Researcher: The target is the bifunctional 4-hydroxy-2-oxoglutarate aldolase/2-dehydro-3-deoxy-phosphogluconate aldolase from Bacteroidota.

Target sequence: MIDQSVTIQTLLNQQKILPLFYHSNPITSVLITQALYDGGIRMVEFTNRGSSAKECFQALVEARKISMPELILAVGTIATADDAKDFITAGADVLISPFFDKEVARVAKEKSVLWIPGCMTPTEIHHAVDAGCSIVKLFPGNVLKPDFVVAVKPLFSKTQFIITGGVEPDANNIKTWLEAGALATGLGSKLITKQILEKGLYEELQLQTTKLLESLQ

Starting minibinder: LADFVSRLSPEDRKRYIDHLKKYYRKKKAKGKGRSAQAKLLYELLKALREAGFVSDEEFDDLFGDEDFDD

A model of the two together, with the target as the first chain:
């Protein structure tokens, strides 16, 4: 876990954003992920938000071998031990949950897979730290605000934070979170928009991703 | 890998094969036409041609001036 956690922290510190999405079609999911990868992304979160999630994630794992060899694949919205087991078996490098769950924690530890639980309060962050989590998701960001990160970071100085929920794909906004003490921000539907998903705007997504990454340098 | 592509719906399989062709052309344009990834892609598309999902013409258009037959 320590080597895996250090590798992921280093990658996210360089990347500064964690793109996340769900799509029900396996090849659309591959093409979106390829656009992000070609734009410079090396870690993506695919969310378990539909009955096709496992099929689509399996397609991402297969396509990675061909055209995205450096990609780290996280699976998000892992709420149960059974889902954790299923996606670990499918090839997930990282599990991400919207909350702390002790059975997900147990499965992730047994399988030696990095787990990032969602937290909203100091008590929840403390539980995650006690369970051995070095990275947590602070969710939802649009409710918590950067001041929350400023307040909790001194209490959890060795813990890294990914801020997710309502974060704009704007360099100034993202930098505000980073200056508050966050490791990275999760960018969902405000980066990977419904229009991009529905109309297959992969070149637009690639260009927007590169532009954003360059602006964060 | 060929099994993954073969099991896709016909529409998705066509979309993905078209993507793989574009991916190879980009690597070749960058001077990486003989990389480990390019060889992997050659073997995959060769297997897909044998399965009837890639025409001889498409294959020759993509790889006709390369020699991967090691």
């Amino acid at each position: 876990m320590i080597d895996q956690s250090v590798t992921i922290q280093t990658l996210l510190n360089q990347q500064k954003i964690l793109p996340l999405f769900y799509h029900s079609n396996p090849i659309t999911s591959v093409l979106i992920t390829q656009a992000l990868y070609d734009g410079g992304i090396r870690m993506v979160e695919f969310t378990n938000r539909g009955s096709s999630a496992k099929e689509c994630f399996q397609a991402l794992v297969e396509a990675r071998k061909i055209s995205m060899p450096e990609l780290i694949l996280a699976v998000g919205t892992i709420a149960t031990a059974d889902d954790a087991k299923d996606f670990i078996t499918a090839g997930a490098d990282v599990l991400i949950s919207p909350f702390f769950d002790k059975e997900v924690a147990r499965v992730a530890k047994e399988k030696s897979v990095l787990w990032i639980p969602g937290c909203m309060t100091p008590t929840e962050i403390h539980h995650a730290v006690d369970a051995g989590c070095s990275i947590v998701k602070l969710f939802p960001g649009n409710v918590l605000k950067p001041d929350f990160v400023v307040a909790v970071k001194p209490l959890f100085s060795k813990t890294q934070f990914i801020i997710t929920g309502g974060v704009e794909p704007d360099a100034n906004n993202i930098k505000t979170w980073l200056e508050a003490g966050a490791l990275a921000t999760g960018l969902g539907s405000k980066l990977i928009t419904k229009q991009i998903l529905e109309k297959g705007l992969y070149e637009e997504l690639q260009l927007q991703t590169t532009k954003l990454l360059e602006s964060l340098q | 890998l060929a099994d993954f592509v073969s099991r896709l719906s016909p529409e998705d399989r066509k979309r993905y094969i078209d993507h793989l062709k574009k991916y190879y052309r980009k690597k070749k344009a960058k001077g990486k036409g003989r990389s480990a990834q390019a060889k992997l892609l050659y073997e995959l598309l060769k297997a897909l041609r044998e399965a009837g999902f890639v025409s001889d013409e498409e294959f020759d258009d993509l790889f006709g001036d390369e020699d991967f037959d090691d």

Modeller: None of these binders has been made or assayed, so structures and binding effects alike are predictions.

Researcher: The first step swaps binder Tyr23 to Ser and Leu41 to Trp. Tyr23 rests on target Ser67, and Leu41 grazes target Ile66. What happens?

Modeller: Predicted affinity is far lower, and no reliable binding arrangement emerges. Losing the aromatic ring or crowding position 41 could be responsible. The starting design remains the parent sequence.

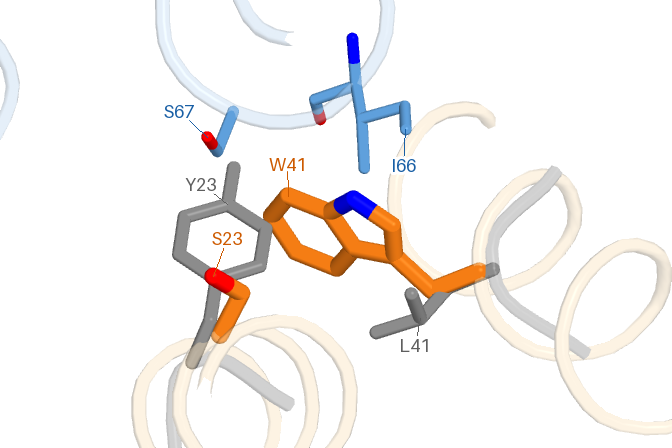
Binder Tyr23 to Ser and Leu41 to Trp are overlaid on the earlier pose, with old side chains gray, new ones orange, and target Ile66 and Ser67 blue. Only one of the repeated predictions is pictured each time, with dashes for its possible hydrogen bonds; the description keeps to bonds found in a majority of the models.

Researcher: What about binder Asp12 to Asn with Glu43 to His? Asp12 hydrogen-bonds to target Asn25 and touches Ile27, while Glu43 has no lasting contact.

Modeller: That scores far below the parent sequence. The binder cannot be placed with confidence, and neither swap can be blamed individually.

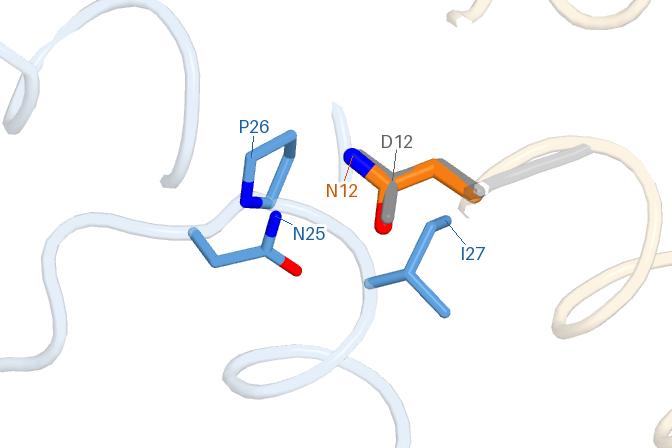
Binder Asp12 to Asn is overlaid on the earlier pose beside target Asn25, Pro26 and Ile27.

Researcher: Suppose Asp12 to Asn comes instead with Phe53 to Lys, at a binder loop position off the interface.

Modeller: Predicted affinity is higher, and both swaps carry forward. Asn12 keeps the aspartate's contacts, binder Leu1 gains target Glu62, and binder Tyr16 loses target Ile66. A neutral amide can evidently serve here, which casts suspicion on His43 in the previous step, but the gain cannot be assigned to either swap.

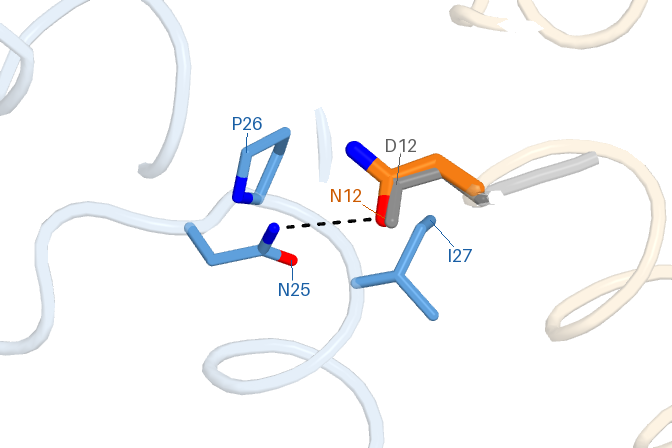
Binder Asp12 to Asn is shown with target Asn25, Pro26 and Ile27.

Researcher: Binder Leu1 now lies against target Glu62 and Ile66. How does Leu1 to Met fare?

Modeller: It is expected to enhance affinity and joins the parent sequence. Met1 touches the same residues, so its flexible, unbranched chain may simply fit that helix surface better.

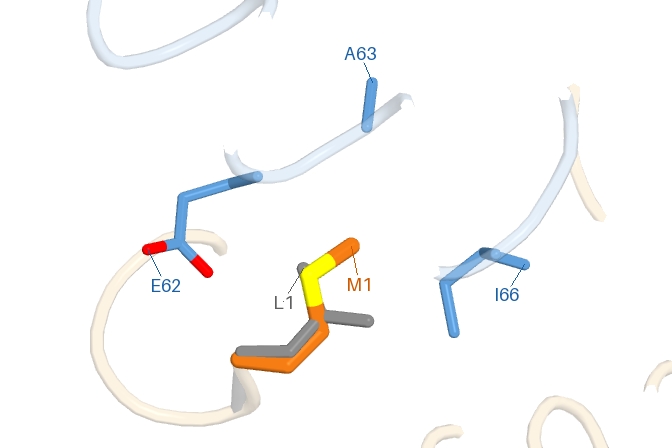
Binder Leu1 to Met appears beside target Glu62, Ala63 and Ile66.

Researcher: Next are binder Leu8 to Trp, Lys22 to Arg and Leu40 to Phe. Leu8 sits on target Ile27, Lys22 has no steady partner, and Leu40 brushes target Lys65 and Ile66.

Modeller: Together they score far below the parent sequence. Trp8 keeps Ile27 and adds target Ala59, binder Phe4 adds target Gln58, and Arg22 and Phe40 gain nothing. These contacts don't explain the drop, though the larger rings might strain the fit.

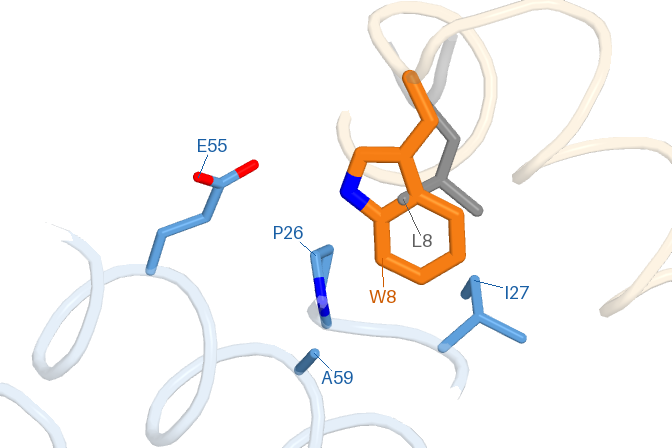
Binder Leu8 to Trp is shown among target Pro26, Ile27, Glu55 and Ala59.

Researcher: And binder Ser6 to Leu, Tyr23 to Trp and Leu41 to Ala? Ser6 is off the interface, Tyr23 meets target Ser67, and Leu41 now leans on target Ile66.

Modeller: This variant scores above the parent sequence and replaces it. Trp23 spans Ile66 and Ser67, Ala41 hardly reaches Ile66, and Leu6 makes no regular contact. Binder Leu20 and Gln37 settle against Ile66, while binder Arg15 loses a hydrogen bond to target Tyr202 and binder Tyr16 leaves target Val30. A larger ring at 23 with a smaller residue at 41 may enclose the nonpolar Ile66 better. The first step shifts bulk the opposite way, which fits, although no swap is isolated.

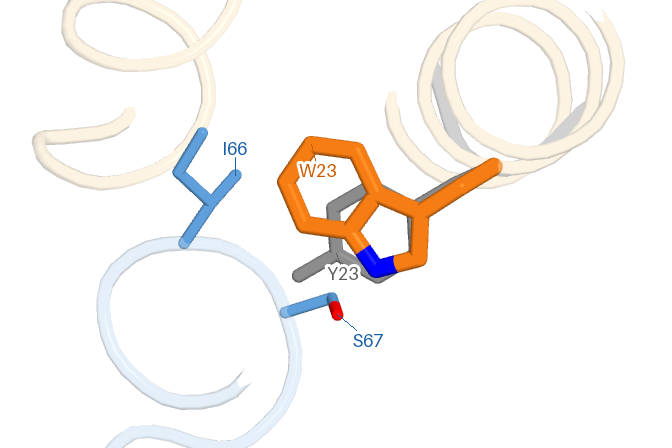
Binder Tyr23 to Trp is shown with target Ile66 and Ser67.

Researcher: Binder Leu40 only skims target Lys65 and Ile66. What does Leu40 to Lys do?

Modeller: Predicted affinity is about the same, so Leu40 stays. Lys40 hydrogen-bonds to the backbone of Lys65, but that bond may merely replace one with water.

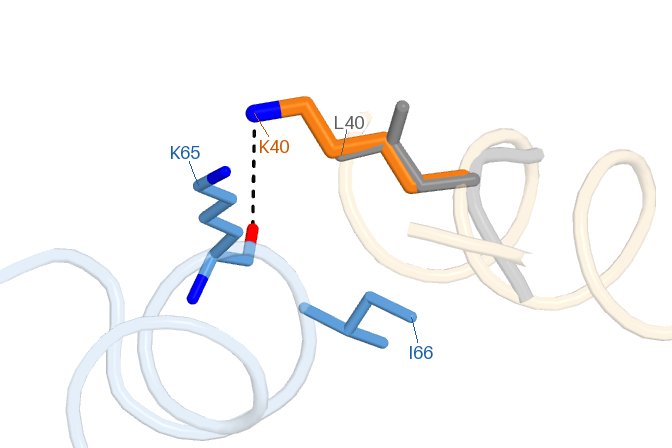
Binder Leu40 to Lys appears beside target Lys65 and Ile66.

Researcher: What if Leu40 to Lys is paired with binder Lys21 to Gln, where the lysine has no stable target contact?

Modeller: The pair scores roughly level with the parent sequence, which stands. The backbone bond returns, Gln21 finds no partner, and binder Leu20 loses target Ile66. Again the added bond brings no apparent benefit.

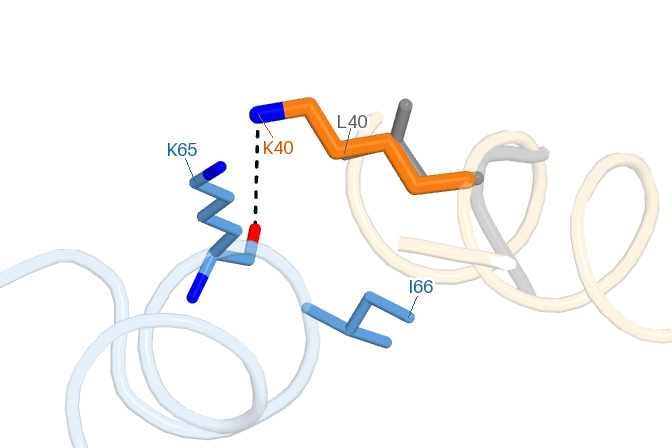
Binder Leu40 to Lys is drawn with target Lys65 and Ile66.

Researcher: In the parent sequence, Leu20 rests against target Ile66. How about Leu20 to Asn?

Modeller: That swap alone is expected to reduce affinity sharply, and it leaves the binding geometry uncertain. A polar amide is probably a poor neighbor for isoleucine, and it may also unsettle the binder's second helix.

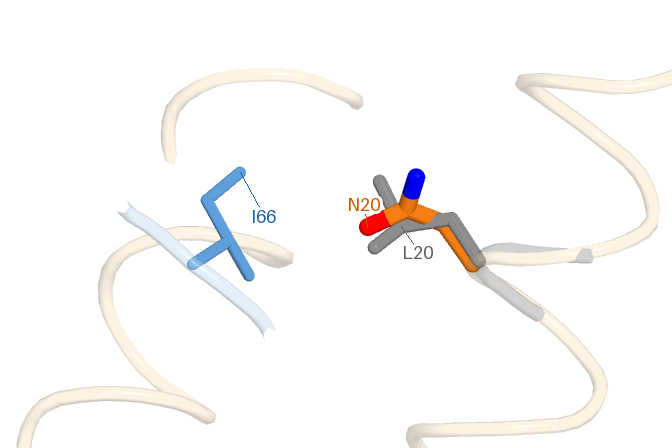
Binder Leu20 to Asn is overlaid on the earlier pose near target Ile66.

Researcher: Consider binder Phe4 to Leu, Asn12 to His and Tyr16 to Pro. Phe4 covers target Ala59 and Glu62, Asn12 bonds to target Asn25, and both Asn12 and Tyr16 touch target Ile27.

Modeller: Predicted affinity is lower, and the binder sits differently. Leu4 meets target Glu55 and Ala59, His12 only grazes Asn25, and Pro16 contacts Asn25 and Ile27. Proline may distort the second helix, and the lost hydrogen bond could contribute.

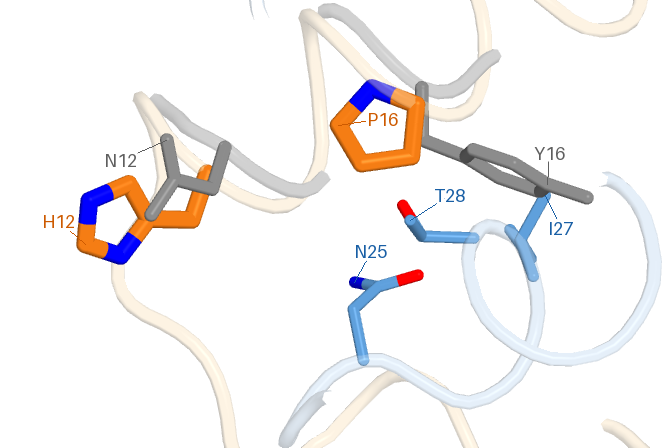
Binder Tyr16 to Pro and Asn12 to His appear near target Asn25, Ile27 and Thr28, with the old binder overlaid on the new pose.

Researcher: Binder Lys26 makes no consistent contact with the target. Does Lys26 to Arg matter?

Modeller: Expected affinity is essentially unchanged, and the swap is not kept. Arg26 just reaches target Asp38, probably too marginally for the opposite charges to help.

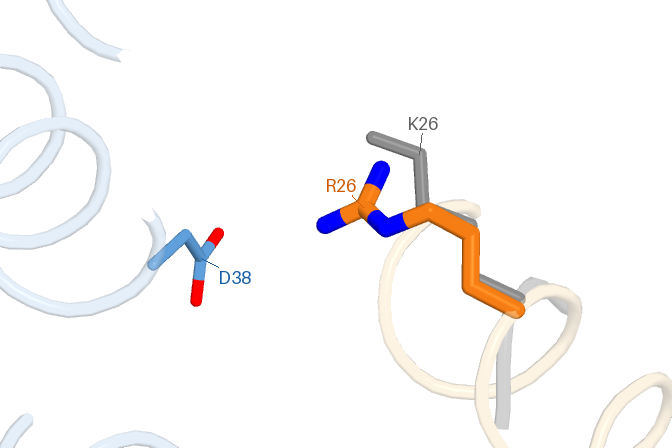
Binder Lys26 to Arg is shown with target Asp38.

Researcher: What of binder Met1 to Glu, Arg15 to Tyr and Leu20 to Ala? Met1 now lies on target Lys65 and Ile66, Leu20 shares Ile66, and Arg15 hydrogen-bonds to target Asn25 and Thr28 while touching Ile27.

Modeller: The variant scores far below the parent sequence, with no dependable placement. Tyrosine is unlikely to reproduce arginine's hydrogen bonds, and the other swaps remove nonpolar surface near Ile66. Any of them could matter.

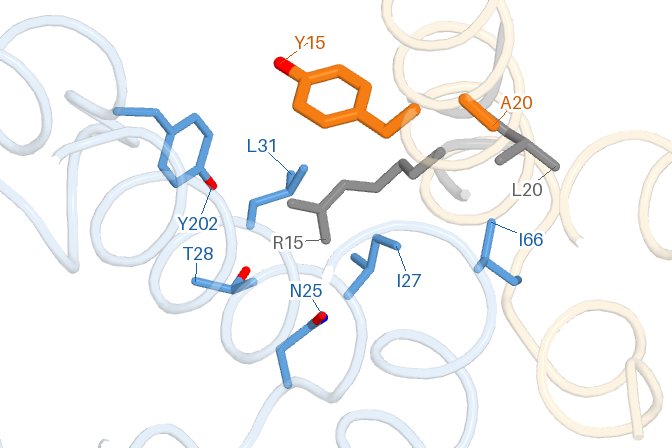
Binder Arg15 to Tyr and Leu20 to Ala are shown with target Asn25, Ile27, Thr28 and Ile66.

Researcher: How does binder Asn12 to Gln do alone, given the asparagine's bond to target Asn25 and contact with Ile27?

Modeller: Predicted affinity is much lower, and the complex becomes uncertain. Glutamine keeps the amide but adds a carbon. Since aspartate and asparagine can both make the bond, this site probably needs their shorter reach.

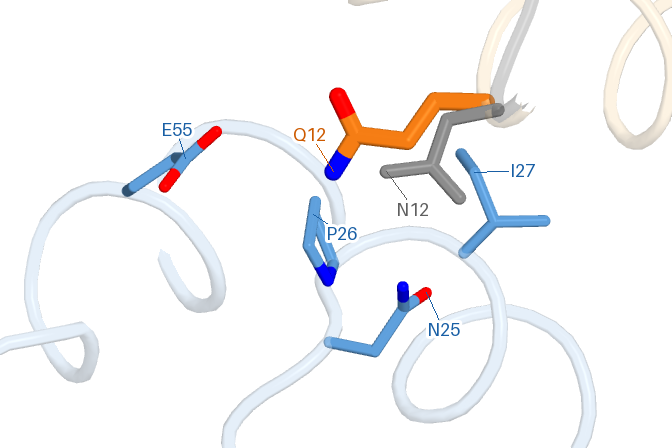
Binder Asn12 to Gln is overlaid on the earlier pose near target Asn25, Pro26, Ile27 and Glu55.

Researcher: Another step swaps binder Asn12 to Tyr, His19 to Leu and Leu20 to His. On the target, Asn12 engages Asn25 and Ile27, His19 meets Leu31 and Gln34, and Leu20 meets Ile66.

Modeller: These are expected to reduce affinity greatly, and no trustworthy pose remains. Bulk at 12 and polarity at 20 echo the single swaps there, so Leu19 cannot be judged.

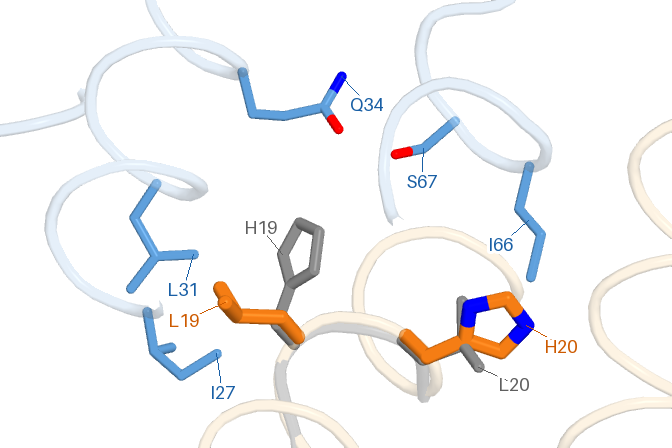
Binder His19 to Leu and Leu20 to His are overlaid on the earlier pose near target Leu31, Gln34 and Ile66.

Researcher: And binder Met1 to Leu, Trp23 to Met and Gln37 to Val? All three touch target Ile66, along with target Lys65, Ser67 and Pro69, respectively.

Modeller: Predicted affinity is far lower, with no convincing position for the binder. Leucine at position 1 supports a pose in earlier designs, so the lost ring or the shorter, branched Val37 seems the likelier cause.

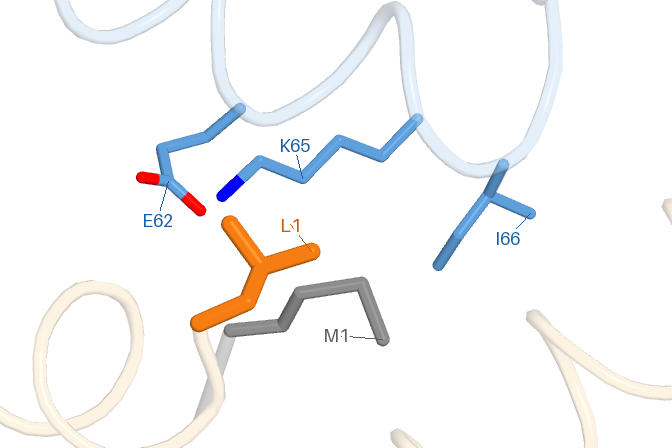
Binder Met1 to Leu is overlaid on the earlier pose beside target Glu62, Lys65 and Ile66.

Researcher: Which design is best overall?

Modeller: The one carrying Leu1 to Met, Ser6 to Leu, Asp12 to Asn, Tyr23 to Trp, Leu41 to Ala and Phe53 to Lys. Its predicted affinity is far higher than the starting design's, and its interface is confidently modelled.

Final sequence: MADFVLRLSPENRKRYIDHLKKWYRKKKAKGKGRSAQAKLAYELLKALREAGKVSDEEFDDLFGDEDFDD

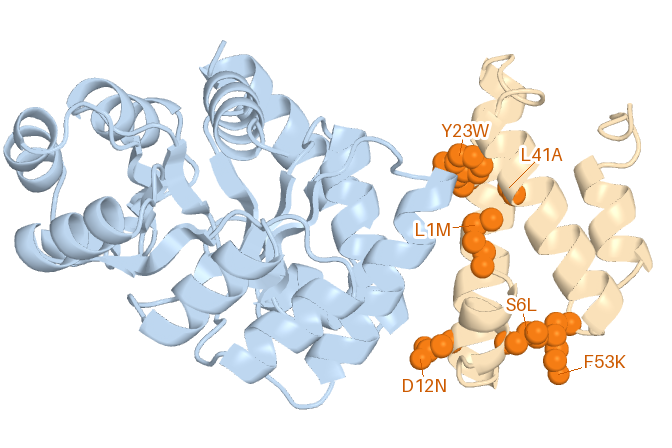
The final complex shows the target in pale blue and the binder in pale orange, with side chains that differ from the start as orange spheres.

Researcher: What does this target want from a binder?

Modeller: The predictions favor largely nonpolar cover around target Ile66, supplied by binder Met1, Leu20, Trp23, Gln37 and Leu44. Single swaps support methionine at 1 and a hydrophobic residue at 20. A large aromatic at 23 with a small residue at 41 is supported only in combination.

At target Asn25 and Thr28, they favor well-placed hydrogen bonds, with a short polar residue at binder position 12 and probably arginine at 15. Binder Leu8 and Tyr16 cover target Ile27, while binder Phe4 and His19 lay their rings on target helices, though none of these four is varied alone.

They argue against lengthening position 12 or making position 20 polar and, less directly, against proline in the second helix. New polar contacts from the marginal binder positions 26 and 40 bring no clear predicted gain.